Target, a phage tail assembly protein from Chromobacteriaceae (possibly one domain of it): MSTKVIPLAFGLKIGADVHKEIEIRQALLGDMMDAENEASVTDPVTYRAALLTQITVRVGTFTGPLTVKMLRGLNPKDWRAISTAMQELENEGEDEQDSASAF

Starting antibody Fv: VH: EVQLVESGGGLVQPGGSLRLSCAASGYTISVYVMNWVRQAPGKGLEWVGMINVLSDVRRYNQKFKDRFTISVDKSKNTLYLQMNSLRAEDTAVYYCARLLGRFYSFDFAYWGQGTLVTVSS VL: DIQMTQSPSSLSASVGDRVTITCRASKTILFDLAWYQQKPGKAPKLLIYSADILQSGVPSRFSGSGSGTDFTLTISSLQPEDFATYYCQQRFSVPITFGQGTKVEIK

Predicted starting complex, target first:
């Protein structure tokens, strides 16, 4: 399973600490379903944030539950970097899934 | 390669109904968000609606909600648009479109060539 | 609904010219903007997403910039094949909305 570590230019504050990287993994079906339970599909930004909370391995040294509320503190530049990485990981997973379904 | 092919367009009288098809190949639609977008002659692009095939969540541009229905036949890898109570202003080329990925990013990277619907008496 | 307003509605330019098209959103959409090219009788083609990321296979003479409410598509050196209509599109919220289009004519 592929992961990506994304440097955060401004970082994400969790408690007293500001973390300068986030590690994410490929989204699975369950992650997408859990994100839809939390966020309306008519709000694509909030849906992507909810999905991010499901697929985050860690934020710096933080490995606890990540929430959409915690992500509201992201600078838009960092959000853009994370969103791009999410897209890249999905493209890799899509390629693997398409190959497996070709039989 | 991803391909989308629309069909089912044609001439229909006002008040009539028509079902459009979009046959997908090169991928399995069951895990994607599929969209319909239309373009009246000489006009711009207008989003009609979407279906997340996996979760069976549908959303429509409000102006179409009561008249248009999006559905899927997973076994045929085919998207449908059922159009009822058609009006002259529904005359347009109808495109099916897929997002760049599976997320709700709505970057329409893949389009069919469209099918023309003409509503006139 | 978020309204997308393009300017100009049309323009004429010579091969080699720098062309700039603007798009304004009625409220902030952060970087959630895409640009499409459409030639007569053809489906739209995605050029740029996330305001400034070039789609695969799109020539480097195309670029995007902006964030928030004001966005720009630039063609650095116009080519004959760039005769088309260009649309911006926000992906920030549903319903998805497009600008009204900018027709680029080659003189």
């Amino acid at each position: 399973m592929s992961t990506k570590v994304i440097p955060l230019a401004f970082g994400l504050k969790i408690g007293a600490d500001v973390h300068k990287e986030i590690e994410i993994r490929q989204a699975l079906l369950g992650d997408m379903m859990d994100a839809e339970n939390e966020a309306s599909v008519t709000d694509p930004v909030t849906y992507r944030a909810a999905l991010l909370t499901q697929i985050t391995v860690r934020v710096g040294t933080f490995t606890g539950p990540l929430t959409v509320k915690m992500l509201r503190g992201l600078n838009p530049k960092d959000w853009r970097a994370i969103s791009t990485a999410m897209q890249e990981l999905e493209n890799e997973g899509e390629d693997e899934q398409d190959s497996a379904s070709a039989f | 390669e991803v391909q989308l092919v629309e069909s089912g367009g044609g001439l229909v009288q006002p008040g009539g109904s028509l079902r459009l098809s979009c046959a997908a190949s090169g991928y399995t639609i069951s895990v994607y968000v599929m969209n319909w977008v239309r373009q009246a002659p000489g006009k711009g692009l207008e989003w009609v609606g979407m279906i997340n095939v996996l979760s069976d969540v549908r959303r429509y541009n409000q102006k179409f909600k009561d008249r248009f229905t999006i559905s899927v036949d997973k076994s045929k890898n085919t998207l449908y648009l059922q159009m009822n109570s058609l009006r002259a202003e529904d005359t347009a080329v109808y495109y099916c479109a897929r997002l760049l990925g599976r997320f709700y990013s709505f970057d329409f990277a893949y389009w069919g060539q469209g099918t023309l619907v003409t509503v006139s008496s | 609904d978020i309204q997308m307003t393009q300017s100009p509605s049309s323009l004429s330019a010579s091969v080699g010219d720098r062309v700039t098209i603007t798009c304004r959103a009625s409220k902030t959409i952060l970087f959630d903007l895409a640009w499409y090219q459409q030639k007569p009788g053809k489906a739209p083609k995605l050029l740029i997403y996330s305001a400034d990321i070039l789609q695969s296979g799109v020539p480097s003479r195309f670029s995007g910039s902006g964030s928030g409410t004001d966005f720009t598509l630039t063609i650095s050196s116009l080519q004959p094949e760039d005769f088309a209509t260009y649309y911006c599109q926000q992906r920030f919220s549903v319903p998805i909305t497009f600008g009204q289009g900018t027709k680029v004519e080659i003189k």

The site was mostly helical, with hydrophobic residues such as Met32 and Tyr47, the acids Glu36, Glu90 and Glu94, the bases Arg48 and Arg80, and a loop at Ser40 to Thr42. Numbering is sequential along each chain; antibody residues are marked heavy or light, and all others are the target's. Every structure and outcome here was predicted by a model, and none was tested experimentally. Each candidate was compared with the parent, the best design up to then.

The first candidate combined heavy Asn52Tyr, where asparagine hydrogen-bonded to Glu36, with heavy Gly101Leu, where glycine grazed Gln87 and Glu90. This sequence was predicted to bind much more loosely. No reliable pose emerged; either larger side chain may have crowded the interface.

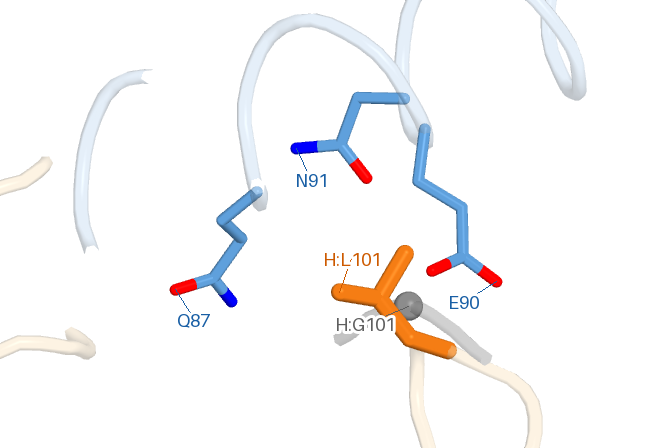
Heavy Gly101Leu near Gln87, Glu90 and Asn91, with old side chains gray, new ones orange and target residues blue. Here and below, any dashes link polar atoms that lie close in one sampled model; the text counts only contacts that most of the models share.

Heavy Gly101Phe was paired with heavy Arg102Ala, whose arginine had packed on Met32, salt-bridged Glu90 and hydrogen-bonded to Gln97. With both applied, predicted binding was roughly maintained. Heavy Phe101 packed on Gln87, Glu90 and Asn91, while heavy Ala102 kept a backbone bond to Glu90. The new packing may have offset the lost arginine contacts.

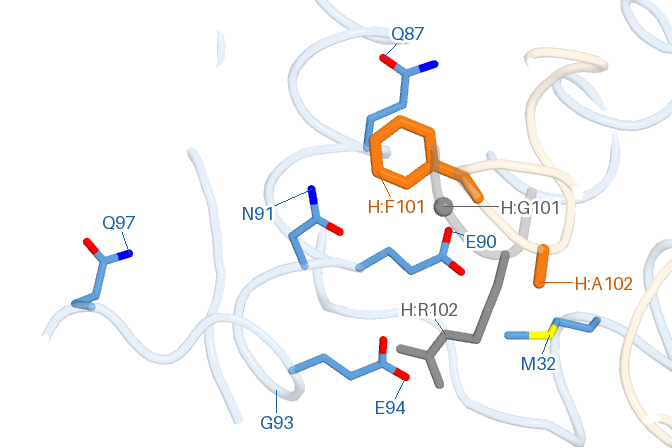
Heavy Gly101Phe and Arg102Ala near Met32, Gln87, Glu90 and Asn91.

Heavy Leu54Gly and Ser55His replaced a leucine resting on Leu29 and a serine bonded to Glu36. For modelled binding, the pair was detrimental. The pose became uncertain, perhaps because heavy CDR2 lost a hydrophobic and a polar anchor together.

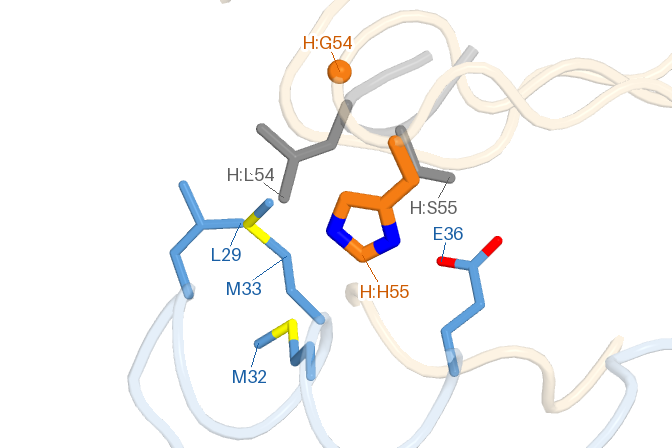
Heavy Leu54Gly and Ser55His near Leu29, Met32, Met33 and Glu36.

Heavy Tyr104Arg and Phe106His changed rings that lay against Val41 and Tyr47, and against Pro44, respectively. In this variant, the computed interaction was greatly weakened. No dependable pose was found, but charged or polar groups plausibly suited this nonpolar patch poorly.

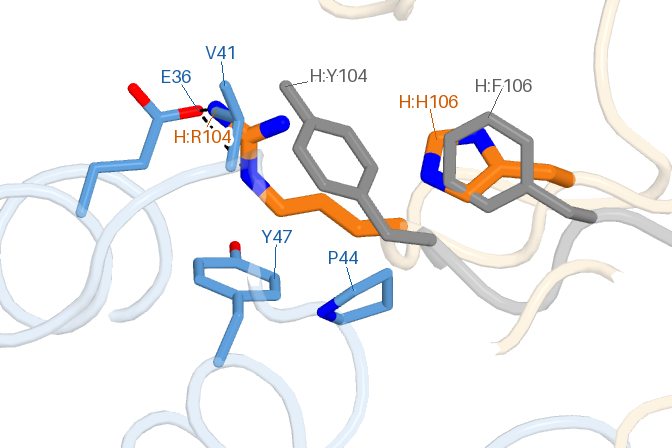
Heavy Tyr104Arg and Phe106His near Val41, Pro44 and Tyr47.

Heavy Phe103Val, at a ring touching Leu51, Met86 and Glu90, came with light Phe92Tyr, at a ring touching Val45. Bearing these mutations, the antibody was expected to bind more strongly, and it became the parent. Heavy Val103 packed on Met32 and Tyr47, heavy Tyr104 moved from Val41 to Arg48, and light Tyr92 stayed on Val45. A smaller hydrophobic residue may have let heavy CDR3 settle better, though neither mutation was tried alone.

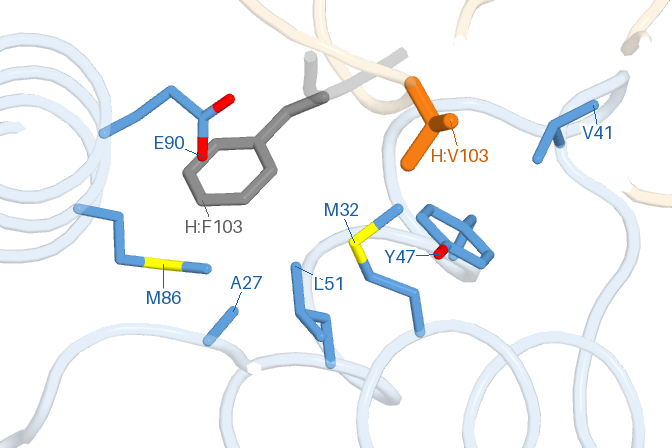
Heavy Phe103Val near Met32, Tyr47, Leu51, Met86 and Glu90.

Heavy Gly101Asn and Arg102Ala revisited the glycine beside Gln87 and the arginine on Met32 and Glu90. This form was predicted to grip the target more tightly, and both mutations were kept. Heavy Asn101 packed on Glu90 and hydrogen-bonded to Asn91, heavy Ala102 touched Met32, and heavy Val103 shifted toward Glu90. Asparagine may suit this polar helix face better than phenylalanine, although the earlier pairing had a different parent.

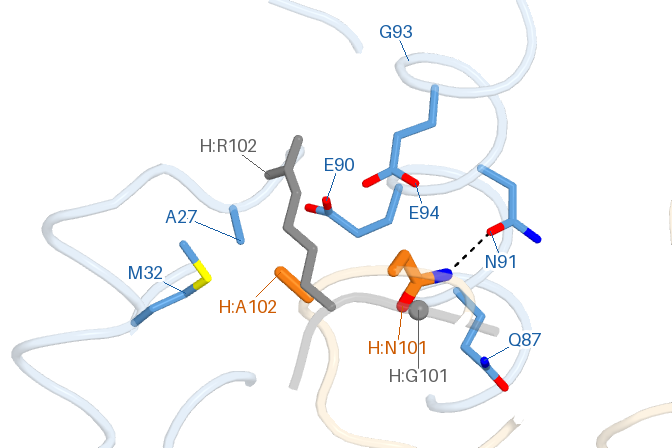
Heavy Gly101Asn and Arg102Ala near Met32, Glu90, Asn91 and Glu94.

Heavy Tyr104Phe altered the ring on Val41 and Tyr47, and light Arg91Ser replaced an arginine that bonded to Gln87 but sat near the like-charged Arg48. The sequence containing them bound about as tightly in the model, so the parent stayed. Heavy Phe104 packed as before, suggesting a dispensable hydroxyl. Light Ser91 only brushed Pro44; relief of repulsion may have balanced the lost bond.

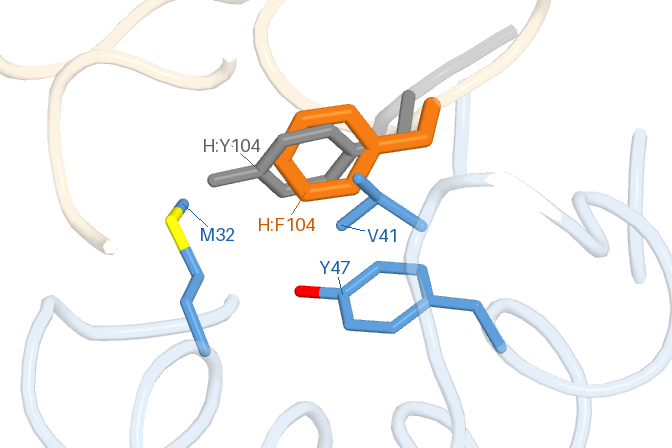
Heavy Tyr104Phe near Met32, Val41 and Tyr47.

Light Leu30Val, Ser50Gln, Asp52Tyr and Ser56Arg came together. Light Ser50 had hydrogen-bonded to Arg80 and Gln87, and light Asp52 had salt-bridged Arg80; the leucine and the other serine grazed Trp79 and Asp95. With these applied, predicted binding was sharply reduced. Light Gln50 and Tyr52 bonded to Thr84 and light Arg56 paired with Asp95, which apparently could not make up for leaving Arg80 without its polar partners.

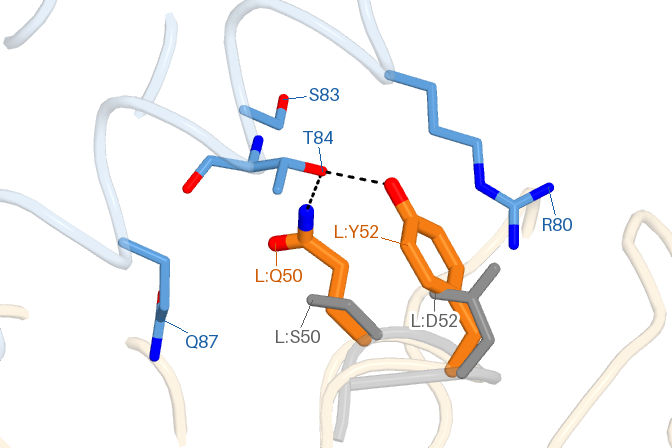
Light Ser50Gln and Asp52Tyr near Arg80, Ser83, Thr84 and Gln87.

Heavy Asn52Tyr, Leu54Asp and Val57Ile were joined by light Tyr49Ser. The old residues had touched, in order, Glu36 and Val41, Leu29 and Met33, the Ser40 loop faintly, and Gln87. For computed binding, the set was highly detrimental, and no trustworthy pose remained. Both candidates with heavy Tyr52 had lost their pose, as had both lacking heavy Leu54, which cast suspicion on those changes without isolating either.

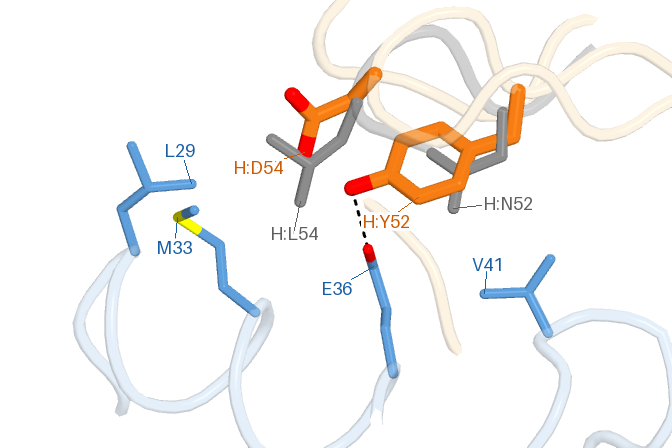
Heavy Asn52Tyr and Leu54Asp near Leu29, Met33, Glu36 and Val41.

Heavy Val33Ile, Tyr104Gly, Ser105Tyr and Ala109Gly replaced the ring on Val41 and Tyr47, a serine bonded to Gln87, and a valine and alanine without steady contacts. In this variant, the predicted interaction was greatly strengthened, making it the parent. Heavy Ile33 reached Val41, and the heavy Gly104 backbone bonded to Arg48. Heavy Tyr105 packed on Arg48 and Gln87 and hydrogen-bonded to Ser83, while heavy Gly109 made no contact. Moving the ring one position along probably fitted the helices better, with isoleucine covering Val41, but the credit belonged to the whole set.

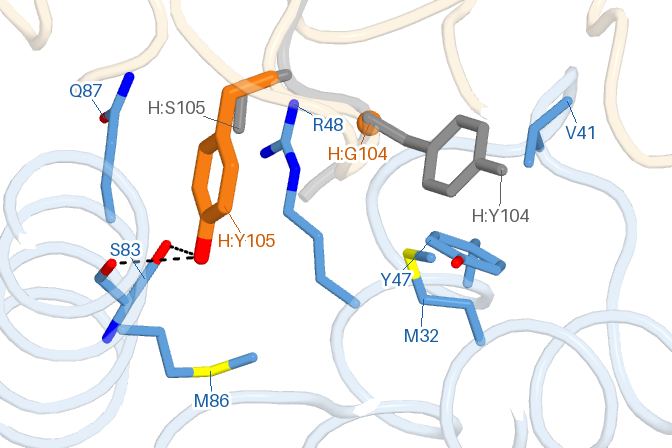
Heavy Tyr104Gly and Ser105Tyr near Val41, Tyr47, Arg48, Ser83 and Gln87.

Heavy Ser55Leu and Arg98Trp removed a hydrogen bond to Glu36 and a salt bridge to Glu94. Bearing them, the antibody was expected to bind far less strongly. The pose shifted: heavy Leu55 merely packed on Glu36, heavy Trp98 found no steady partner, and heavy Tyr32 left Glu94. These acids probably needed polar partners to hold the orientation.

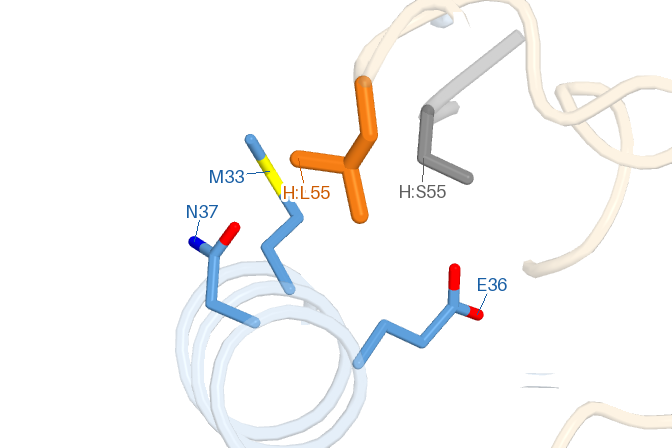
Heavy Ser55Leu near Met33, Glu36 and Asn37.

Heavy Ala102Ile and Asp107Val were combined with light Ala51Leu and Asp52Asn. The alanines had made only glancing contacts, heavy Asp107 had bonded to Gln87, and light Asp52 had paired with Arg80. This form gripped much less tightly in the model. Heavy Ile102 and light Leu51 packed on Met32 and Arg80, but heavy Val107 lost Gln87, light Asn52 offered Arg80 only a neutral hydrogen bond, and heavy Tyr105 lost its bonds to Ser83. Added packing seemed a poor trade for polar contacts.

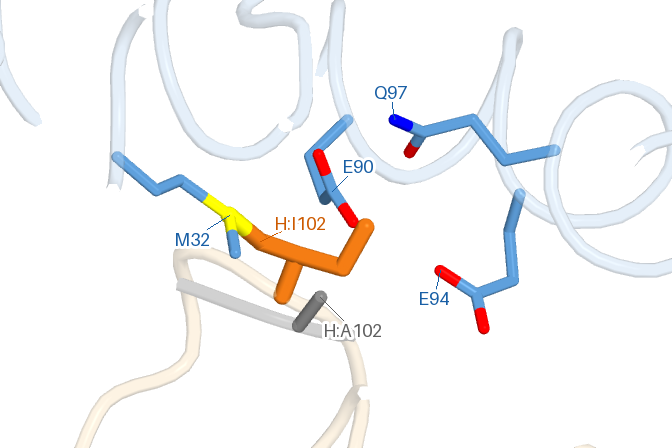
Heavy Ala102Ile near Met32, Glu90 and Glu94.

Heavy Leu100His and Val103His came with light Phe31Tyr and Arg91Trp. The leucine had grazed the Gln87 helix, and the valine had packed on Met32, Leu51 and Glu90. The phenylalanine had covered Trp79, Arg80 and Ser83, and the arginine had bonded to Arg48 and Gln87. This sequence was predicted to bind much more loosely. Heavy His103 packed only on Tyr47 and light Tyr31 only on Arg80, while heavy His100 and light Trp91 hardly engaged. Lost hydrophobic fit was a likely contributor.

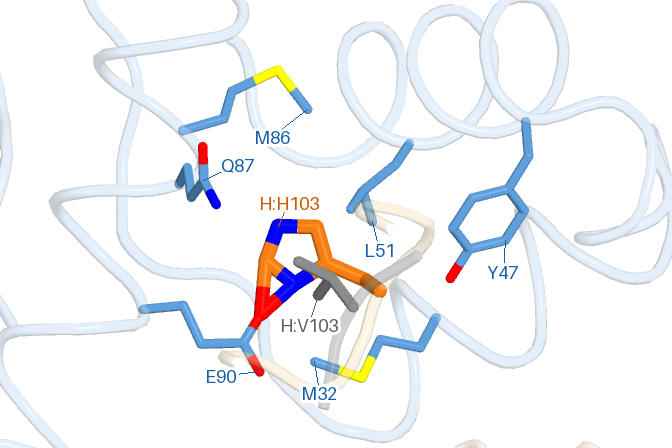
Heavy Val103His near Met32, Tyr47, Leu51 and Glu90.

Heavy Ile33Gly, Leu100Phe and Gly104Ser accompanied light Phe31Tyr, changing the contacts with Val41, the Gln87 helix, Arg48 and Trp79, respectively. With these applied, modelled binding fell steeply. Heavy Gly33 lost Val41, heavy Phe100 remained peripheral, and heavy Ser104 bonded to Gln87 instead of Arg48. Light Tyr31 again missed Trp79, and heavy Tyr105 lost its Ser83 bonds, suggesting a closely fitted region with little tolerance for extra hydroxyls.

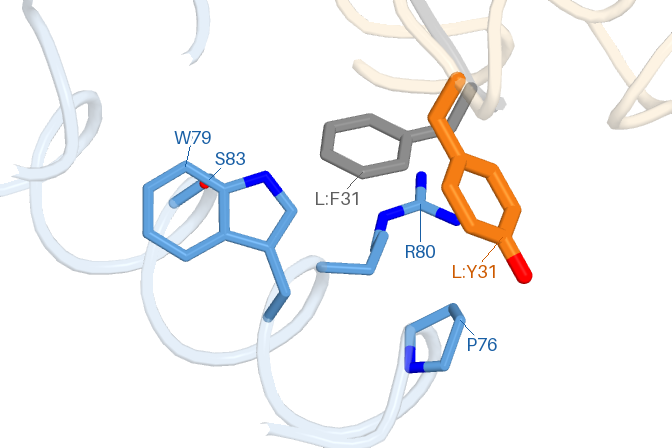
Light Phe31Tyr near Trp79, Arg80 and Ser83.

Heavy Ile33Val and Arg59Ser, at residues packing on Val41 and Thr42, were joined by light Phe31Thr and Tyr49Asp, at rings on the Trp79 patch and on Gln87 and Asn91. For predicted binding, the combination was detrimental. The heavy replacements barely reached the loop, light Thr31 kept only Arg80, and light Asp49 bonded only to Gln87. The shorter side chains presumably covered too little surface.

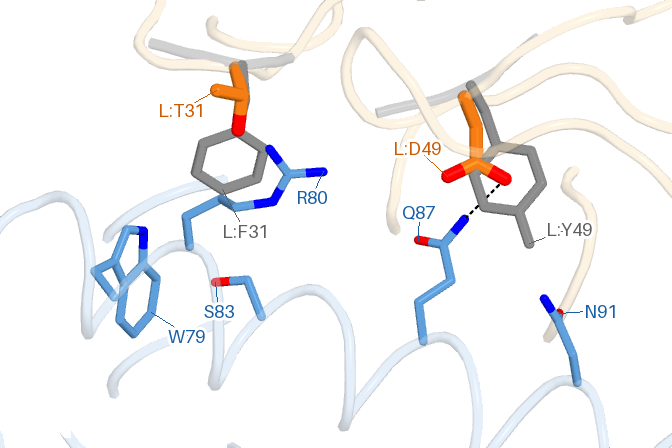
Light Phe31Thr and Tyr49Asp near Trp79, Arg80, Gln87 and Asn91.

Heavy Thr28Tyr, at a position without steady contacts, was paired with light Val94Thr, whose valine packed on Thr42 and Pro44. In this variant, the computed interaction was essentially preserved, and the parent stayed. Heavy Tyr28 remained unengaged, and light Thr94 exchanged Pro44 packing for a bond to the Thr42 backbone, apparently an even trade.

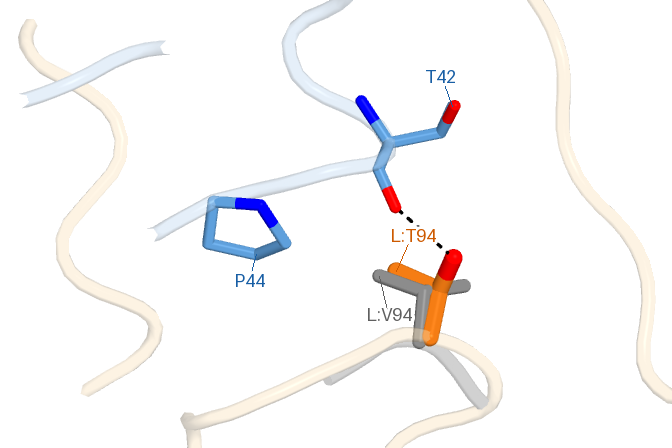
Light Val94Thr near Thr42 and Pro44.

The best design carried heavy Val33Ile, Gly101Asn, Arg102Ala, Phe103Val, Tyr104Gly, Ser105Tyr and Ala109Gly, plus light Phe92Tyr. It was predicted to bind far better than the start, with a confidently modelled interface.

Final sequence: VH: EVQLVESGGGLVQPGGSLRLSCAASGYTISVYIMNWVRQAPGKGLEWVGMINVLSDVRRYNQKFKDRFTISVDKSKNTLYLQMNSLRAEDTAVYYCARLLNAVGYFDFGYWGQGTLVTVSS VL: DIQMTQSPSSLSASVGDRVTITCRASKTILFDLAWYQQKPGKAPKLLIYSADILQSGVPSRFSGSGSGTDFTLTISSLQPEDFATYYCQQRYSVPITFGQGTKVEIK

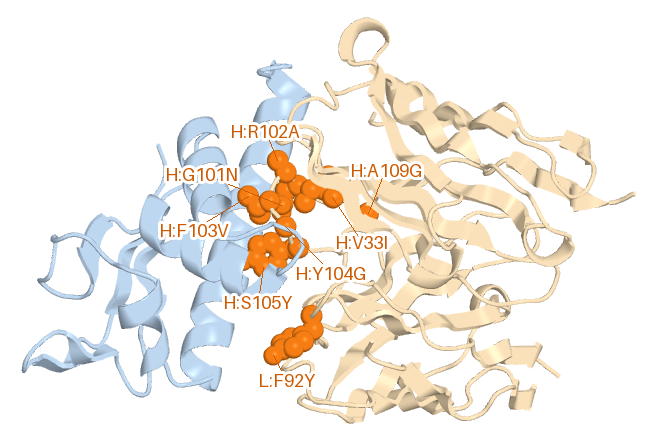
The final complex, target pale blue and antibody pale orange, with side chains that differ from the start as orange spheres.

The predictions favored polar partners for the target's charges: heavy Asn52 and Ser55 at Glu36, heavy Tyr32 and Arg98 at Glu94, and light Asp32 and Asp52 at Arg48 and Arg80. In heavy CDR3 they favored asparagine at 101 for Asn91, a compact hydrophobe at 103 for Met32 and Leu51, and glycine at 104 followed by a tyrosine reaching Arg48, Ser83 and Gln87. Hydrophobic cover came from heavy Ile33 on Val41, heavy Leu54 on Leu29 and Met33, heavy Phe106 on Pro44, and light Phe31 on Trp79. The Glu90 salt bridge was dispensable, and heavy 28 and light 94 tolerated change. Although mutations were always tried in groups, the predictions argued against bulk at heavy 52, polar groups on the hydrophobic patches, replacing light Phe31, and giving up the Arg80 or Glu94 salt bridge for extra packing.